Designing a nanobody against a bacterial GST-domain protein

The target is a GST N-terminal domain-containing protein from Gammaproteobacteria. The site of interest combines helical surface with neighboring loops.

Target sequence: MSENYTLYQYESCPFCYRVRLFLDEAGITLQLKDTMMDQGAFVELIRGGGSPTVPCLRIEDSSGDVRWLYESLDIIKFLKERKNQGNGFVD

Starting nanobody (VHH): QLQLVESGGGLVQAGGSLRLSCTASGSVYVTGWFRQGPGKEREFVAVINLFWDFTYYVDSVKGRFTISRDNAKNTLYLQMNSLKSEDTAVYYCAALTRENMSPLYWGKGTRVTVSS

Computed backbone of the complex, before any changes:
């Protein structure tokens, strides 16, 4: 039905904090994975997205197709657009 | 501004070996190699994550390539053994700095050609 979101990030990253602050202010809850503390998350990011850069949003649609969206401002823009459409958020 | 300078590319016969080097102008925390073969998209090859002293390789090169680093020289290496024609590509050094994990810095690339 809706899209599933996972944010690959780590706590002390300033650009990751920008995204997390937006999520808190917007009332959005999504899965967080820590690429500094979780080696599996680091591998997932490189294998799937092709770059170790954070933050990165993993977007899985209802068909199981996966998109990897990099850059904190682009991630924020994408999530704003989905929130405005009521798509991908079920809380 | 971080600068990355690759060297060591060349022409090598299948089954042969080649060692690539990449010297960084500043501190790096995650550093590795990507490659782009003729008519192909750029693909990940190998990485060192210096936070955990952790290495990771794409499946197609496991057991044949070894990534390593000389911290004193701020130099990253890729030892490529048992080379195959499909390893022909431009190899790019890439890195993330400690202070900014967002932009991935790239070298200009070094060409590796594996003849059969």
């Amino acid at each position: 039905m809706s899209e599933n979101y996972t944010l690959y990030q780590y706590e002390s990253c300033p650009f990751c904090y920008r995204v997390r602050l937006f999520l808190d202010e917007a009332g959005i809850t999504l899965q967080l994975k820590d690429t500094m503390m979780d080696q599996g998350a680091f591998v997932e990011l490189i294998r799937g997205g092709g770059s170790p850069t954070v933050p990165c949003l993993r977007i899985e649609d209802s068909s199981g197709d996966v998109r990897w969206l990099y850059e904190s401002l682009d991630i924020i823009k994408f999530l704003k657009e989905r929130k405005n459409q009521g798509n991908g958020f079920v809380d | 501004q971080l600068q990355l300078v690759e060297s060591g590319g060349g022409l090598v016969q299948a089954g042969g070996s080649l060692r690539l080097s990449c010297t960084a102008s500043g501190s790096v925390y995650v550093t590795g190699w990507f490659r782009q073969g003729p008519g192909k998209e750029r693909e990940f090859v190998a990485v060192i994550n210096l936070f955990w002293d952790f290495t990771y390789y794409v499946d197609s090169v496991k057991g044949r390539f070894t990534i390593s680093r000389d911290n004193a020289k701020n130099t990253l290496y890729l030892q490529m053994n048992s080379l195959k024609s499909e390893d022909t590509a431009v190899y790019y050094c890439a890195a993330l700095t400690r202070e900014n994990m967002s932009p991935l810095y790239w070298g200009k690339g070094t060409r590796v050609t594996v003849s059969s």

All structures and binding effects here are computed, and however plausible, none has been measured. Each variant is compared with the template, the best design so far. Numbering is sequential along each chain, with no antibody scheme, and mutations are always in the binder.

1. Problem: The starting nanobody cannot be placed reliably on the target, so R98 has no known partners. Does R98V change predicted binding? Solution: No, essentially unchanged. The placement remains uncertain, and the template stays.

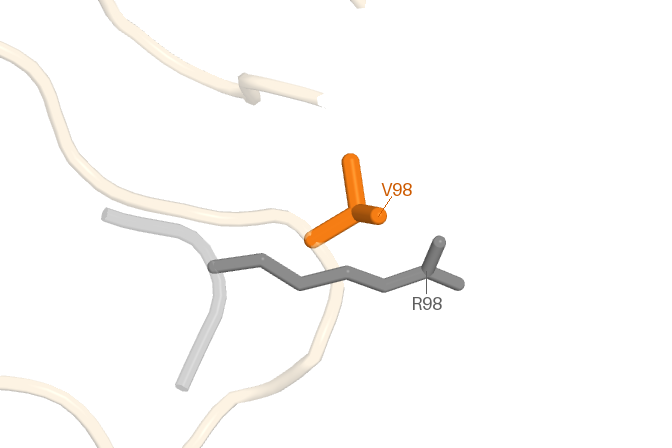
R98V, with the old side chain gray and the new orange; target residues, blue when shown, are too distant to draw. Throughout, dashed lines are the polar contacts of just the one model drawn; some don't hold up in repeat predictions, and the text doesn't count them.

2. Problem: The binder's N49 and W52 also lack assignable contacts. Is N49H with W52L likely to strengthen binding? Solution: Yes, likely by a lot, and this becomes the template. A definite pose emerges: H49 hydrogen-bonds to the target's T35 backbone and rests against F42, while L52 meets target M37, D38 and Q39. Either mutation, or both, could be responsible.

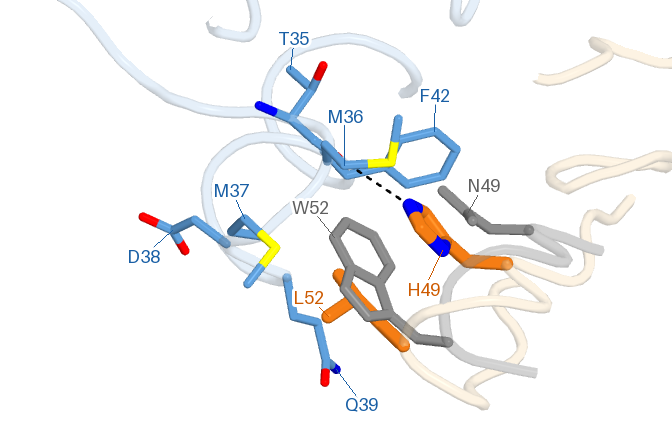
N49H and W52L beside target T35, M36, M37, D38, Q39 and F42.

3. Problem: H49 touches target T35 and F42. Would H49S make the binder better? Solution: Probably not; it looks far worse, with no dependable pose. Serine can hydrogen-bond, but is presumably too short to replace a ring that reaches both partners.

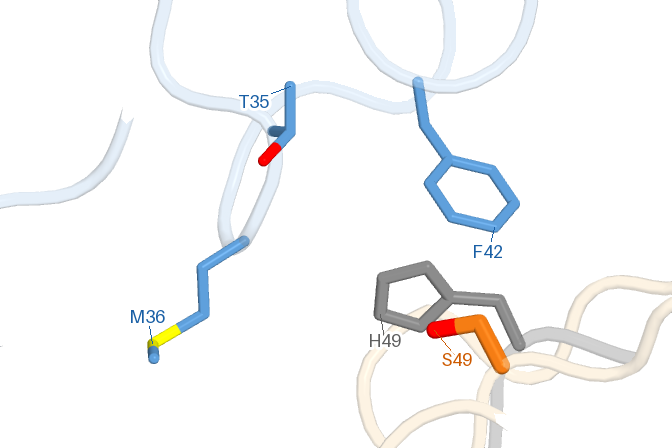
H49S beside target T35, M36 and F42.

4. Problem: Y29 lies against target M36. Does Y29A weaken or strengthen predicted binding? Solution: Neither; it's steady, and the template stays. Alanine only grazes M36. Binder M101 trades target P14 and F15 for Y10, and binder S102 picks up F15. The ring at 29 seems dispensable.

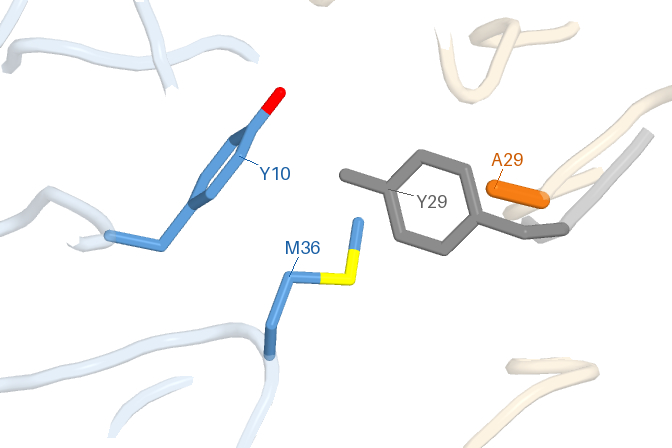
Y29A beside target Y10 and M36.

5. Problem: L104 sits against target P52 and T53. If L104G were adopted, would it be worth keeping? Solution: No, predicted binding declines. Glycine makes no lasting contact and the pose shifts. Binder F34 replaces V30 against target P52, and binder N100 and M101 leave target P14. Leucine's nonpolar bulk probably helps seat the binder.

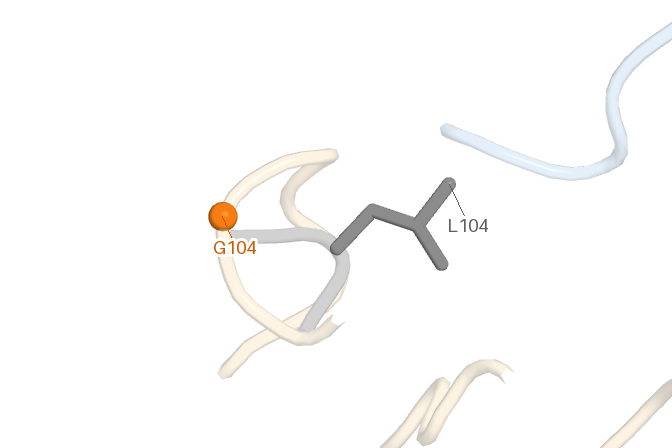
L104G, with the old binder overlaid on the new pose and no target residue near enough to draw.

6. Problem: L52 touches target M37, D38 and Q39, and L96 touches target P52. Would L52V with L96V tighten or loosen the modelled grip? Solution: Loosen it greatly, leaving no reliable pose. Valine is shorter and branches nearer the backbone, so it may fall short at either position.

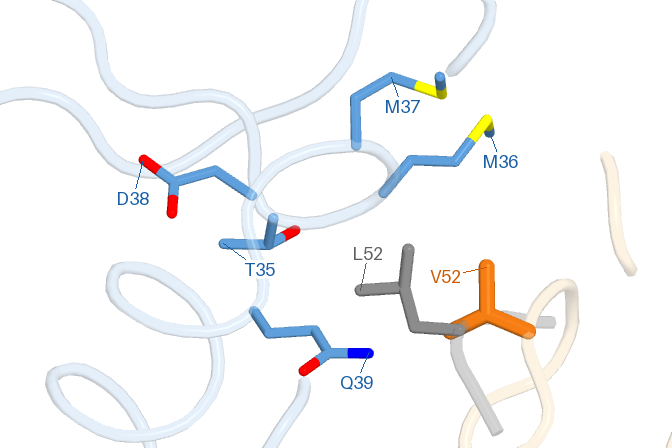
L52V beside target T35, M36, M37, D38 and Q39.

7. Problem: Y29 touches target M36, and F51 touches both M36 and M37. Is predicted binding preserved with Y29A and F51R? Solution: Yes, essentially preserved, with no change of template. A29 skims M36, while R51 keeps M36 but loses M37. Contacts with target P14 and F15 also drop away. Arginine's hydrocarbon stem may partly substitute for the ring.

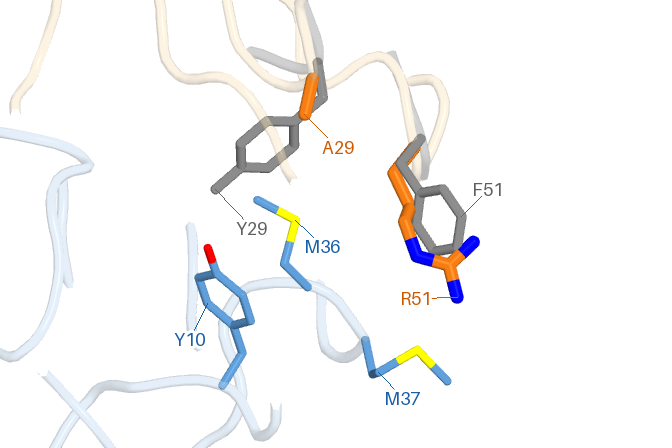
Y29A and F51R beside target Y10, M36 and M37.

8. Problem: Y29 leans on target M36. Is Y29W likely to strengthen binding? Solution: No, probably neutral, so it is not kept. Tryptophan reaches target Y10 as well as M36, suggesting that extra contact here is worth little.

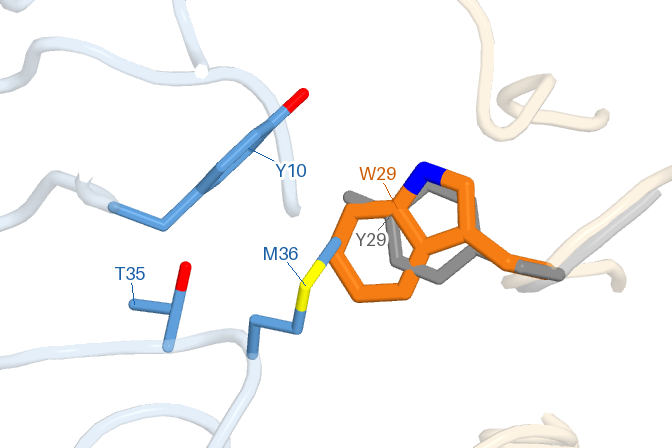
Y29W beside target Y10, T35 and M36.

9. Problem: Y29 meets target M36, while R98 has no consistent partner. Would Y29A with R98P make the binder better? Solution: Probably not; it looks unchanged, and the template stands. A29 brushes M36 and P98 brushes target Y10. Binder M101 gains Y10, while contacts with target M37, P14 and F15 are lost. These shifts may cancel out.

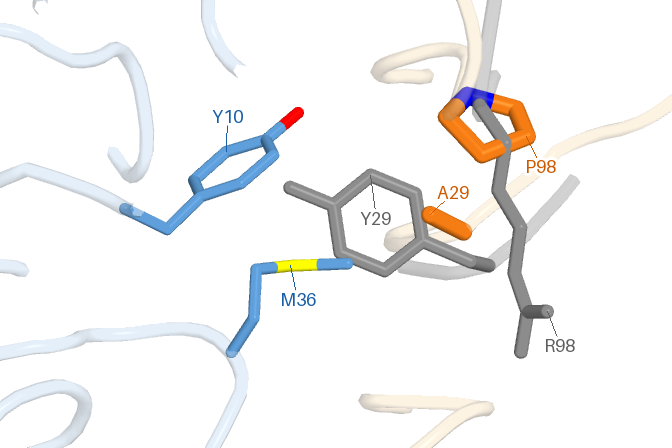
Y29A and R98P beside target Y10 and M36.

10. Problem: P103 makes no lasting target contact. Does P103R weaken or strengthen predicted binding? Solution: Strengthens, giving a new template. Arginine only grazes target T53, but binder M101 now meets target Y10 and forms a backbone-to-backbone hydrogen bond with V54, and binder S102 reaches target F15. Contacts with target P52 and P14 lapse, as does H49's bond to T35. Removing proline may let the loop settle more favorably.

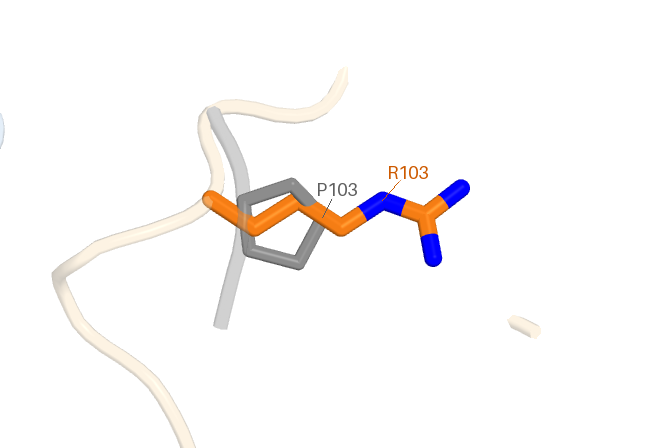
P103R, with no target residue close enough to draw.

11. Problem: Y29 touches target M36, and T31 has no steady partner. Would Y29A with T31I be worth keeping? Solution: Yes, predicted binding improves, and both join the template. Neither new residue holds a target contact, yet H49 regains its bond to target T35, and binder F51 and M101 gain M36. The effect looks indirect. Y29A was neutral on an earlier template, but T31I is untested alone, so the credit stays with the pair.

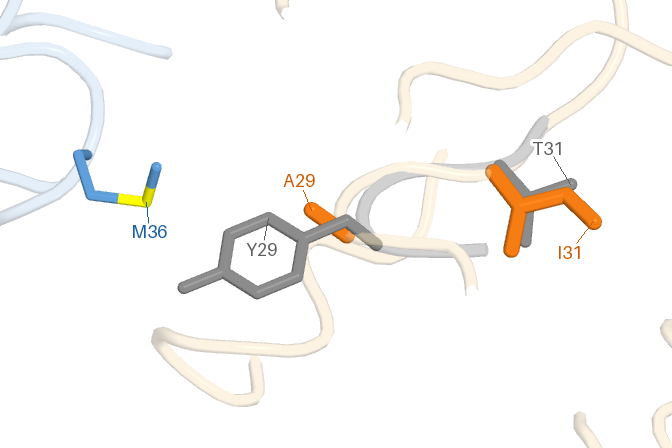
Y29A and T31I with target M36.

12. Problem: V28 has no regular contact, while F51 covers target M36 and M37. Would V28T with F51I tighten or loosen the modelled grip? Solution: Tighten it, and both are carried forward. T28 stays unengaged, I51 keeps only M36, and binder M101 leaves M36. The contacts do not explain this gain.

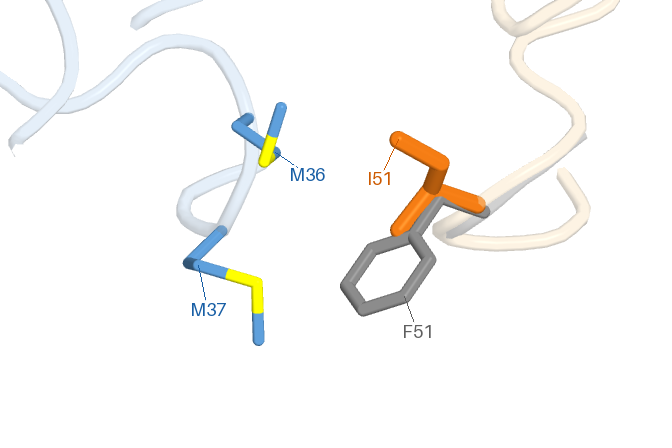
F51I beside target M36 and M37.

13. Problem: F54 lies along target Q39, F42 and V43, while binder S102 touches target F15 and hydrogen-bonds to the V54 backbone. Is predicted binding preserved with F54M and S102G? Solution: No, it's reduced. M54 misses V43, and G102 merely skims target T53 and V54. Lost helix coverage, the lost serine contacts, or both may be the cause.

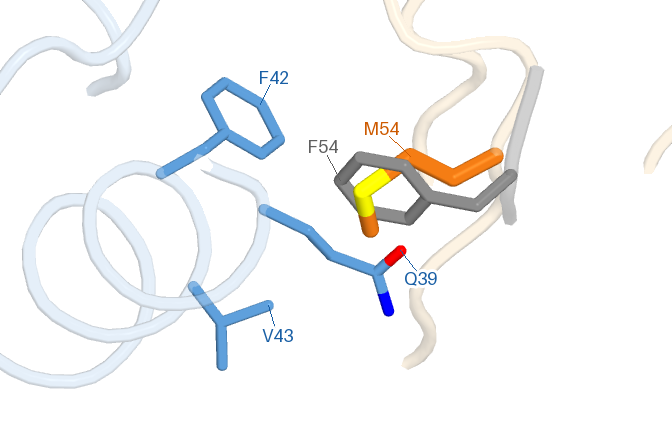
F54M beside target Q39, F42 and V43.

14. Problem: V47 touches target F42, and S102 engages target F15 and V54. Is V47Q with S102L likely to strengthen binding? Solution: No, it probably weakens it severely, and no trustworthy pose remains. Glutamine brings a polar group to a nonpolar contact, while leucine replaces a small hydrogen-bonding side chain with bulk. Either could disrupt the fit.

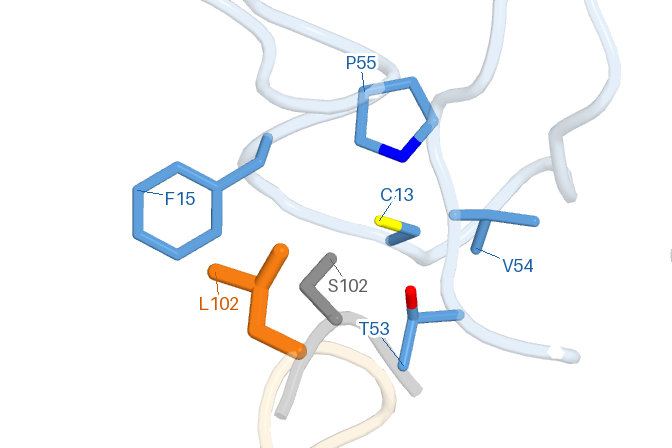
S102L beside target C13, F15, T53, V54 and P55.

15. Problem: L96 rests on target P52. Would L96N make the binder better? Solution: Probably not; it looks worse. Asparagine hardly reaches P52, although binder V30 now does. The proline ring seems to prefer a hydrophobic partner to a polar one of similar size.

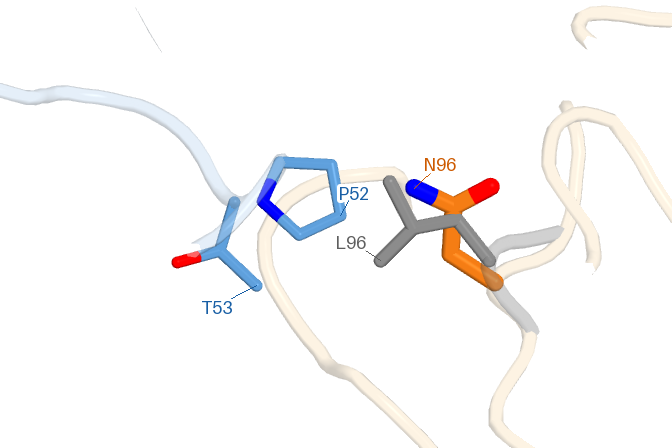
L96N beside target P52 and T53.

16. Problem: Y56 touches target V43 and I46 and hydrogen-bonds to R47, while binder N100 grazes target Y10 and F15. Does Y56N with N100Y weaken or strengthen predicted binding? Solution: Weakens. N56 keeps V43 and the R47 bond but loses I46, and Y100 finds no stable partner. Binder Y57 gains a backbone bond to R47, while binder M101 loses its bond to Y10 and replaces H49 against M36. Reduced helix coverage or a disturbed loop could be responsible.

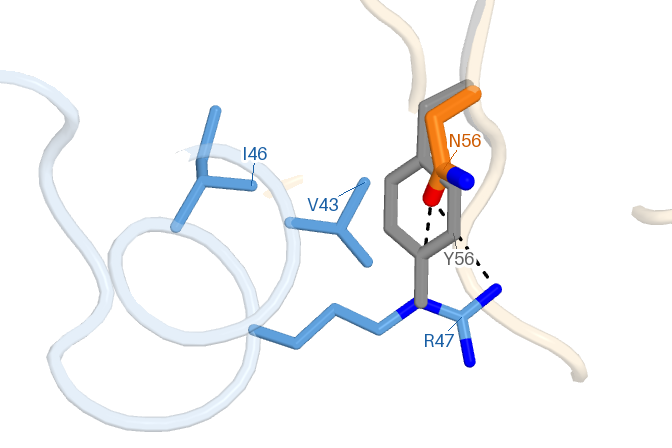
Y56N beside target V43, I46 and R47.

17. Problem: Y56 engages target V43, I46 and R47, and S102 engages target F15 and V54. If Y56F and S102P were adopted, would they be worth keeping? Solution: No, predicted binding declines. F56 keeps its neighbors without the R47 hydrogen bond. P102 touches target C13 and F15, but neither it nor binder M101 bonds to V54, and binder I51 leaves M36. The missing hydrogen bonds are a plausible cause, though neither mutation is isolated.

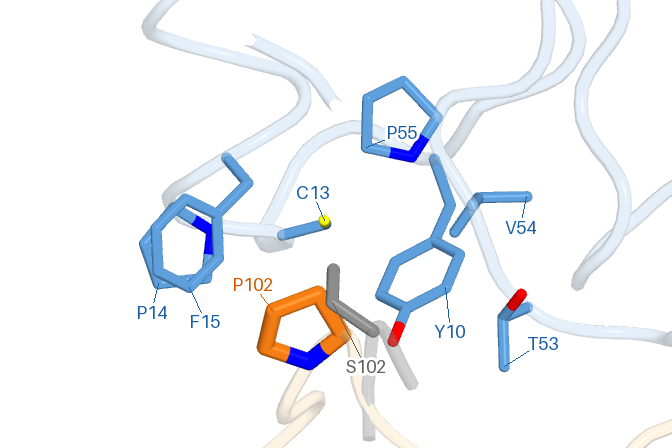
S102P among target Y10, C13, P14, F15, T53, V54 and P55.

The best design is variant 12, carrying V28T, Y29A, T31I, N49H, F51I, W52L and P103R. It is predicted to bind far better than the start, with a confidently modelled interface.

Final sequence: QLQLVESGGGLVQAGGSLRLSCTASGSTAVIGWFRQGPGKEREFVAVIHLILDFTYYVDSVKGRFTISRDNAKNTLYLQMNSLKSEDTAVYYCAALTRENMSRLYWGKGTRVTVSS

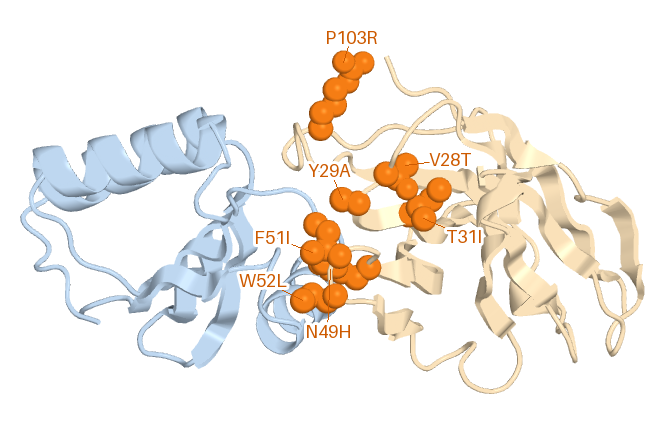
The final complex, with the target pale blue, the binder pale orange and side chains changed from the start as orange spheres.

What does this target want? Around its helix from Q39 to R47 and the preceding loop, the predictions favor nonpolar coverage with well-placed hydrogen bonds. Binder H49 has the clearest support, bridging the target's T35 backbone and F42. Leucine at 52 and aromatic rings at 54 and 56 extend the coverage, supported by binder V30, F44, V47 and I51. Target R47 takes a hydrogen bond from Y56 and a salt bridge from D59.

At target P52, the predictions favor the hydrophobic leucines at binder positions 96 and 104. They also favor a loop that lets binder M101 and a small, polar S102 bond to the target's V54 backbone, with arginine preferred to proline at 103.

They argue against serine at 49, asparagine at 96 and glycine at 104. Replacing V47, L52, F54, Y56 or S102 also looks risky, although that evidence comes from paired mutations. A larger ring at 29 brings no predicted benefit, even though it touches more of the target.